Engineer: An aspartate on a helix near the N-terminus marks this site on the target, a HIT domain-containing protein from a Xanthomonadales bacterium.

The target is: MSITLDPRLADECLVLQASAHGWILLRDEARFPWCLWVPRSDAVEFHRLEGSLQRLTLSVVARLGQLIAAEPDVEKVNVAALGNIVRQQHWHVVGRHENDPQWPGPPFGLPRQPCSPALLTARSERLRQGLISSADPLTPQP

The starting nanobody is: QVQLVESGGGLVQAGGSLRLSCAASGSISSFYQMGWYRQAPGKQRELVAAIMHNGRTVYADSVKGRFTLSRDNAKNTVYLQMNSLKPEDTAVYYCNVIFELTYWGQGTQVTVSS

Backbone model:
């Protein structure tokens, strides 16, 4: 049947794109610019994804890495898939810098700090425009 | 398939108000995001306002304090109340809904004369 986005992922994010292949999300998180890729699959584990969606996932994560690396103050990009709490497979692409609140540790474990409206809007607009202006097959026509 | 019908656009004097409506077909209780974008001639479509899944609203800086986004789940409708309109608000306004896919309305023209 139809694969849906887990509400626990949606609750804390602005959705940048929904396509036949998955969802691209921007976390409402002030500490770091933080995107998620959620492939449209009931496979919990990356190694169980259908092969073409595995390859697409790597391509999407790489594209998100480029966009996140271009965000203000980003010095390093972290990429991870955990899923210990929300089991629907999702990939984190997180911009880091040496003065961020959790450097050098991973970006998990502290409470989310919601963005100011201005910050969320600014990140969302830059990322959305980056997704639209690419020849990325995940970017639907308007 | 979600169908979106915008209404409420038109011509208004600067300083005036308009209320845009976007009615959705089908069940929308689980929509992940709803909102409005706008596009002026020769410009890219830009976010005006969105309601996130958790109910938080996000506004473009250019409309903050003047526009209010709300929804009525019983009527499957989202509203954009636009106050203190300026000529630079002139654009085609598009309803946007995110469910299993991204959906767009056909657009409604808003024209603000000086």

How do they meet?

Analyst: All structures and outcomes here are computed, not measured. Numbering is sequential along each chain, not by an antibody scheme. That aspartate, Asp11, meets the binder's CDR2. CDR1 lies against target Leu5, Leu14 and Val15, CDR3 runs beside target Ala18, and the framework reaches target Arg128 and Gln129. This design is our first template.

Engineer: How does N54T/E100R compare with the template?

Analyst: It falls far short in predicted affinity. Binder Asn54 hydrogen-bonds to target Asp11's backbone, and binder Glu100's backbone to target Arg40. The variant has no reliable placement, and neither mutation can be blamed alone.

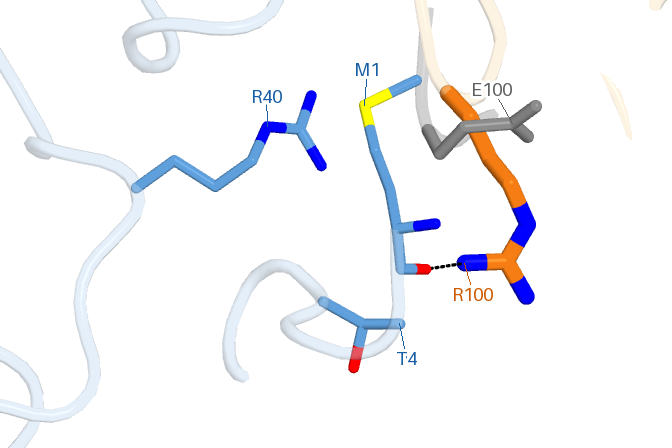
E100R near target Met1, Thr4 and Arg40, with the old side chain gray, the new orange and target residues blue. These views use one predicted model apiece and draw its polar contacts as dashes; a bond that most other predictions lack is treated as absent in the text.

Engineer: Characterise the effect of Y32A.

Analyst: Unfavourable: modelled binding suffers. In CDR1, Tyr32 rests against target Leu5 and Ala10 and hydrogen-bonds to Leu5's backbone. Alanine, probably too short to reach, keeps none of this, and other contacts with target Leu14, Asp28 and Arg128 also go.

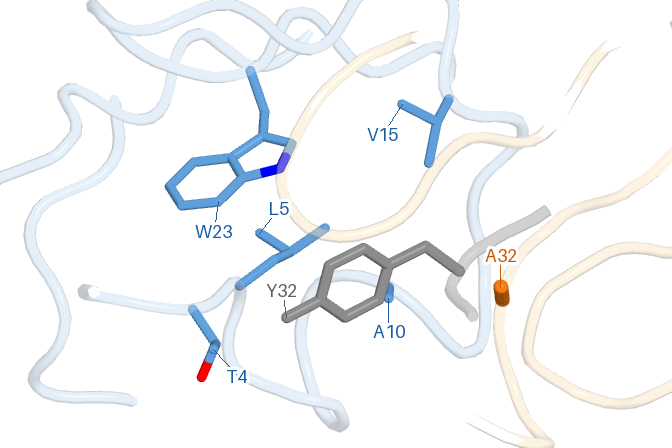
Y32A near target Leu5, Ala10 and Val15.

Engineer: Is E100K predicted to strengthen or weaken binding?

Analyst: Predicted to strengthen it, so it joins the template. This CDR3 position keeps its backbone bond to target Arg40, while lysine touches and hydrogen-bonds to target Ser2, which may explain the gain.

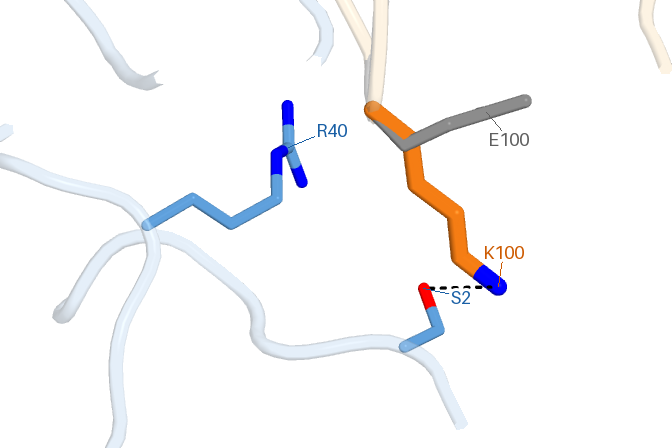
E100K near target Ser2 and Arg40.

Engineer: Estimate whether Q33I/K100Y improves, impairs or maintains binding.

Analyst: It is expected to impair binding severely. In CDR1, Gln33 lies against target Leu14 and Val15 and hydrogen-bonds to Val15's backbone, which an isoleucine side chain cannot do. Tyrosine replaces the lysine reaching target Ser2. No dependable complex emerges, and either mutation could be responsible.

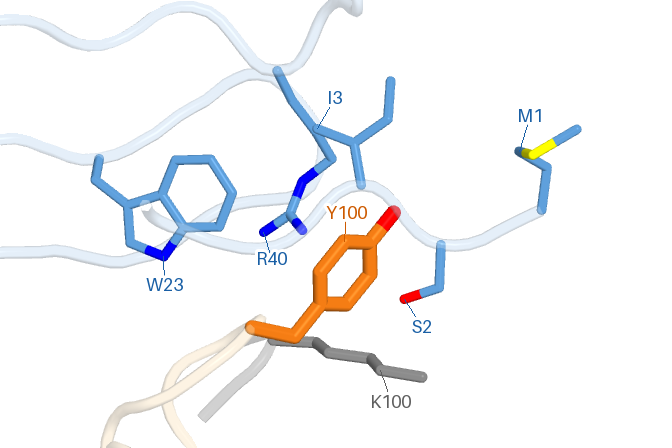
K100Y laid onto the earlier pose, near target Ser2, Trp23 and Arg40.

Engineer: How does Y32L compare with the template?

Analyst: It outperforms it in predicted affinity and is carried forward. Binder Leu32 still touches target Leu5, giving up tyrosine's hydrogen bond and its contact with target Ala10. Taken with alanine, this suggests that hydrophobic reach matters more here than that bond.

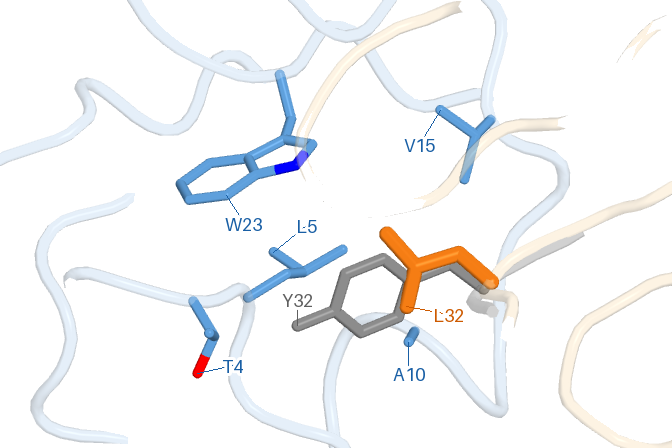
Y32L near target Leu5, Ala10 and Trp23.

Engineer: What is the effect of Y59S/K100E?

Analyst: Favourable: computed binding improves, and both enter the template. Position 59 in CDR2 keeps its backbone bond to target Thr121, as binder position 100 does to target Arg40; lysine's contact with target Ser2 is already absent before this round. Binder Leu47 gains contact with target Glu125, while binder Leu101 leaves target Met1. These shifts don't clearly explain the gain or credit either mutation.

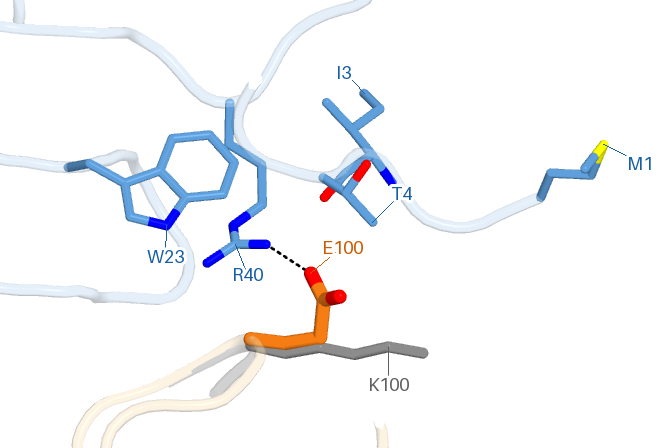
K100E near target Met1, Trp23 and Arg40.

Engineer: Does L32S/R56I strengthen or weaken binding?

Analyst: It is predicted to weaken it greatly. In CDR2, Arg56 forms a salt bridge with target Asp28 and a hydrogen bond to target Cys115's backbone. Isoleucine's side chain can make neither, and serine offers target Leu5 little hydrophobic surface. Both losses could matter, but the variant's placement is uncertain.

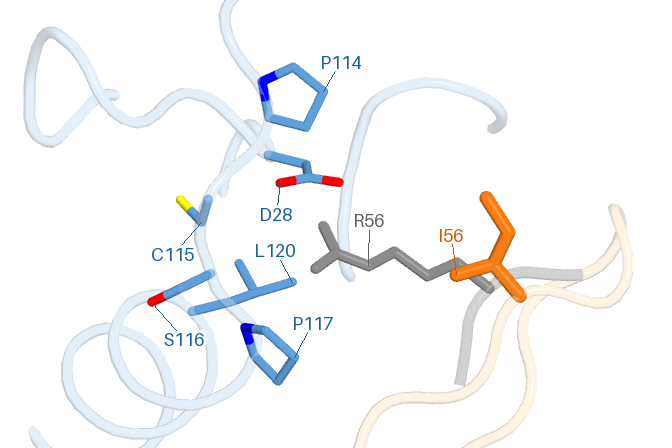
R56I laid onto the earlier pose, near target Asp28 and Cys115.

Engineer: Estimate what H53R/L101G does to binding.

Analyst: Likely a large impairment. In CDR2, His53 touches target Ala10 and Asp11 and hydrogen-bonds to the latter; arginine trades this for a salt bridge. In CDR3, glycine loses leucine's contact with target Ser19 and only grazes target Arg40. Binder Thr102 also loses its backbone pairing with target Ala18, perhaps through a looser loop, though the mutations aren't separated.

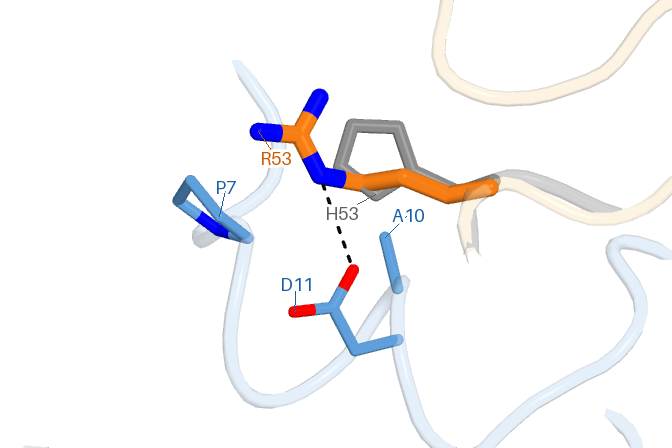
H53R near target Pro7, Ala10 and Asp11.

Engineer: How does V58I measure up?

Analyst: It matches the template closely in predicted affinity and isn't kept. In CDR2, Val58 touches target Leu120. The longer isoleucine also reaches target Leu14, without evident benefit.

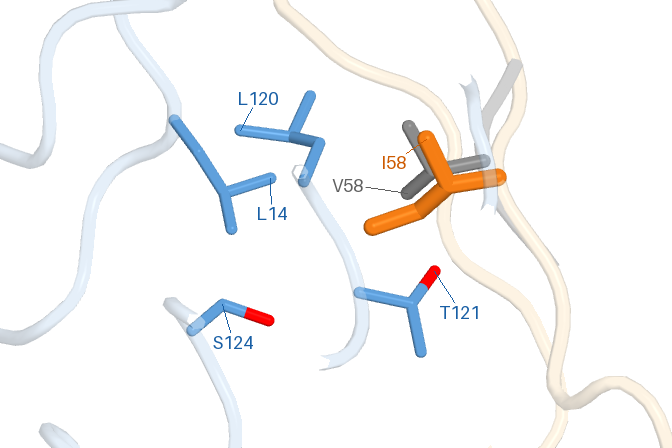
V58I near target Leu14 and Leu120.

Engineer: Characterise the effect of N54D/T102A.

Analyst: Very unfavourable for predicted binding. Aspartate at binder position 54 would put a negative charge beside target Asp11, inviting repulsion. Alanine removes the hydroxyl with which binder Thr102 bonds to target Ala18's backbone. Both explanations are inferences, since the variant yields no trustworthy pose.

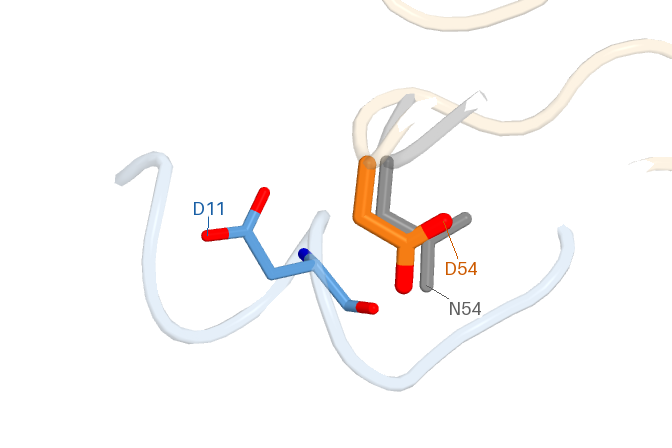
N54D near target Asp11.

Engineer: Should Q33Y/T102I strengthen or weaken binding?

Analyst: The prediction is much weaker binding. Binder Gln33 and Thr102 use their side chains to bond to the target's strand backbone, at Val15 and Ala18 respectively. Tyrosine may be too bulky, and isoleucine lacks a hydroxyl, but the modelled arrangement is too uncertain to tell.

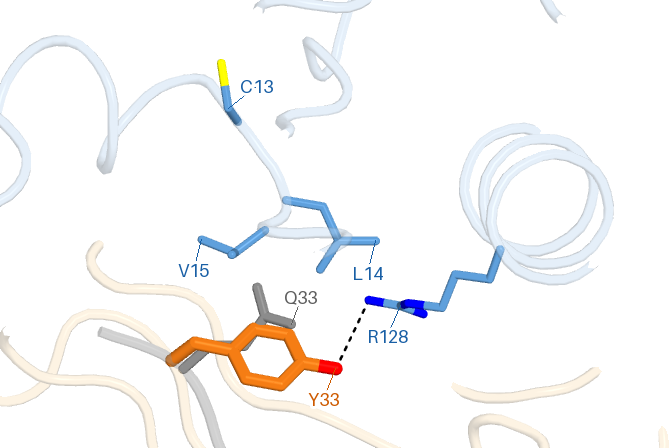
Q33Y near target Cys13, Leu14 and Val15.

Engineer: What is your estimate for M52F/V58Y?

Analyst: It likely impairs binding heavily. In CDR2, Met52 lies against target Cys13 and Leu14, and Val58 against target Leu120. Two rigid aromatic rings may overcrowd this patch, although there is no convincing pose to show it.

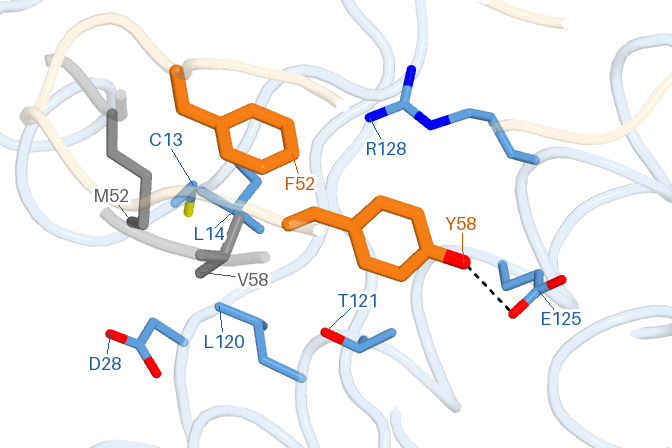
M52F/V58Y near target Cys13, Leu14 and Leu120.

Engineer: How does V58I/F99K compare with the template?

Analyst: It is predicted to bind better and becomes the template. Binder Ile58 again adds target Leu14 to its contact with Leu120. Since V58I alone is neutral, F99K appears to help, by itself or together with it. Neither phenylalanine nor lysine at this CDR3 position touches the target consistently, so the contacts don't explain why.

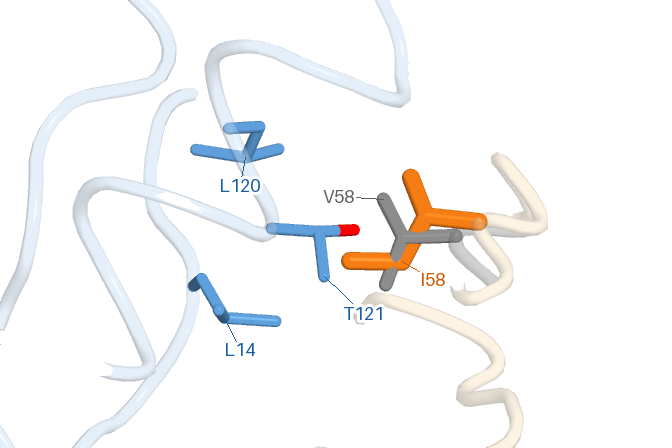
V58I near target Leu14, Leu120 and Thr121.

Engineer: What effect does N54L/T102I have?

Analyst: Strongly unfavourable: modelled binding drops sharply. Hydrocarbon replaces the binder side chains that bond to the backbone of target Asp11 and Ala18, and the variant cannot be placed reliably. Losing either polar group could be costly.

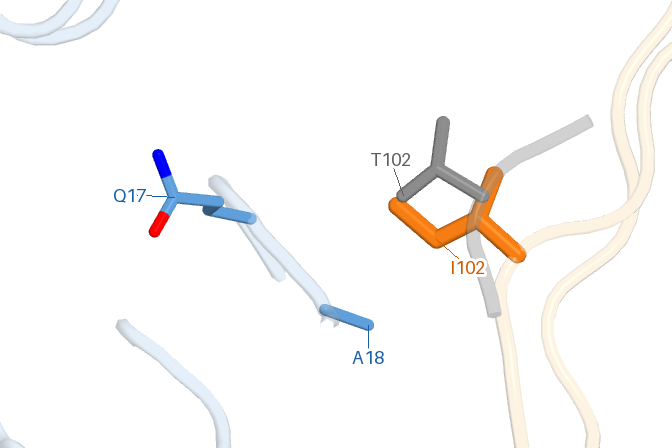
T102I near target Gln17 and Ala18.

Engineer: Is I58T predicted to strengthen or weaken binding?

Analyst: Predicted to weaken it. Binder Thr58 keeps target Leu120, loses Leu14, and adds hydrogen bonds to target Thr121 and Pro117's backbone. Valine also misses Leu14 without penalty, so the likelier cost is burying a hydroxyl beside leucines, which the new bonds may not repay.

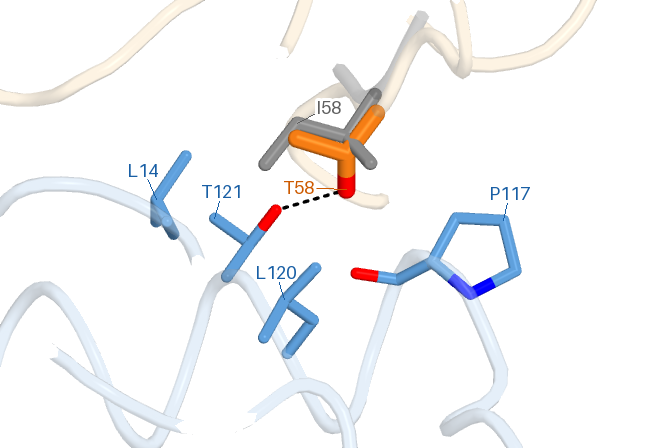
I58T near target Leu14, Pro117, Leu120 and Thr121.

Engineer: Estimate whether T102Y improves, impairs or maintains binding.

Analyst: It is expected to impair binding greatly. Binder Tyr102 touches target Leu16, Gln17 and Ala18 and bonds to Leu16's backbone, but loses both of threonine's hydrogen bonds to Ala18. Framework Gln44 and Arg45 also lose contacts with target Arg128 and Gln129, suggesting that the ring shifts the binder.

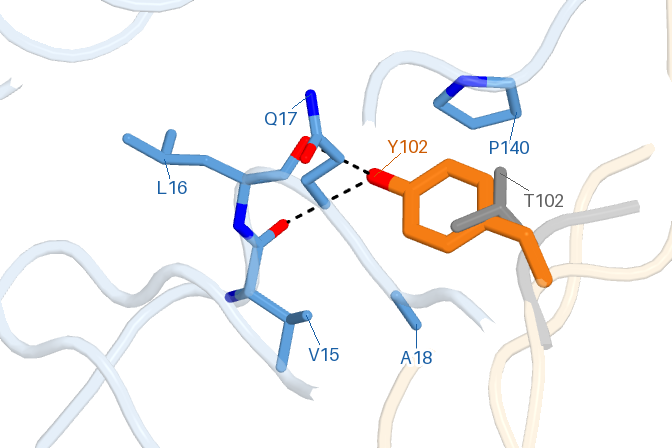
T102Y near target Leu16, Gln17 and Ala18.

Engineer: Which design comes out best?

Analyst: The one carrying Y32L/V58I/Y59S/F99K, with binder position 100 back at glutamate. Its predicted binding is far better than the start's, and its interface is modelled with confidence.

Its sequence is: QVQLVESGGGLVQAGGSLRLSCAASGSISSFLQMGWYRQAPGKQRELVAAIMHNGRTISADSVKGRFTLSRDNAKNTVYLQMNSLKPEDTAVYYCNVIKELTYWGQGTQVTVSS

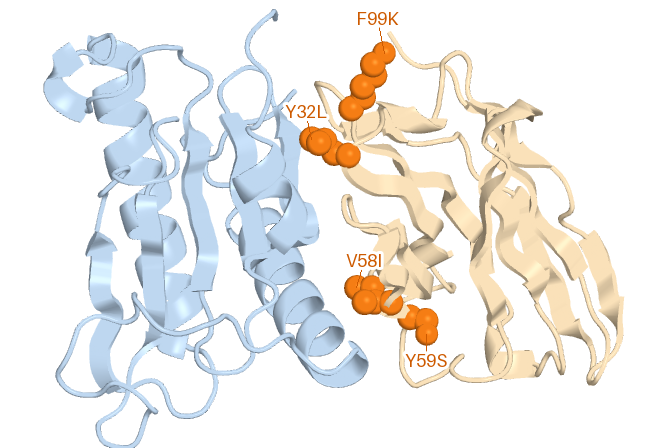
The final complex, with the target pale blue, the binder pale orange and side chains that differ from the start as orange spheres.

Engineer: What does this target want from a binder?

Analyst: The predictions favour moderate aliphatic side chains against its leucines: leucine at binder position 32 for target Leu5, and isoleucine or valine at 58 for target Leu120. They favour compact, polar Thr102 pairing with target Ala18, with the framework resting along target Glu125, Arg128 and Gln129. Binder Lys99 seems useful despite having no steady partner.

They also favour keeping binder Gln33 for target Val15's backbone, flexible Met52 for target Cys13 and Leu14, polar His53 and Asn54 for target Asp11, positive Arg56 for target Asp28, and Leu101 for target Ser19, though that evidence comes from paired mutations. In the binder, they argue against shrinking position 32 to alanine, making 58 polar, putting a bulky ring at 102, or stripping the polar groups that bond to the target's strands and Asp11.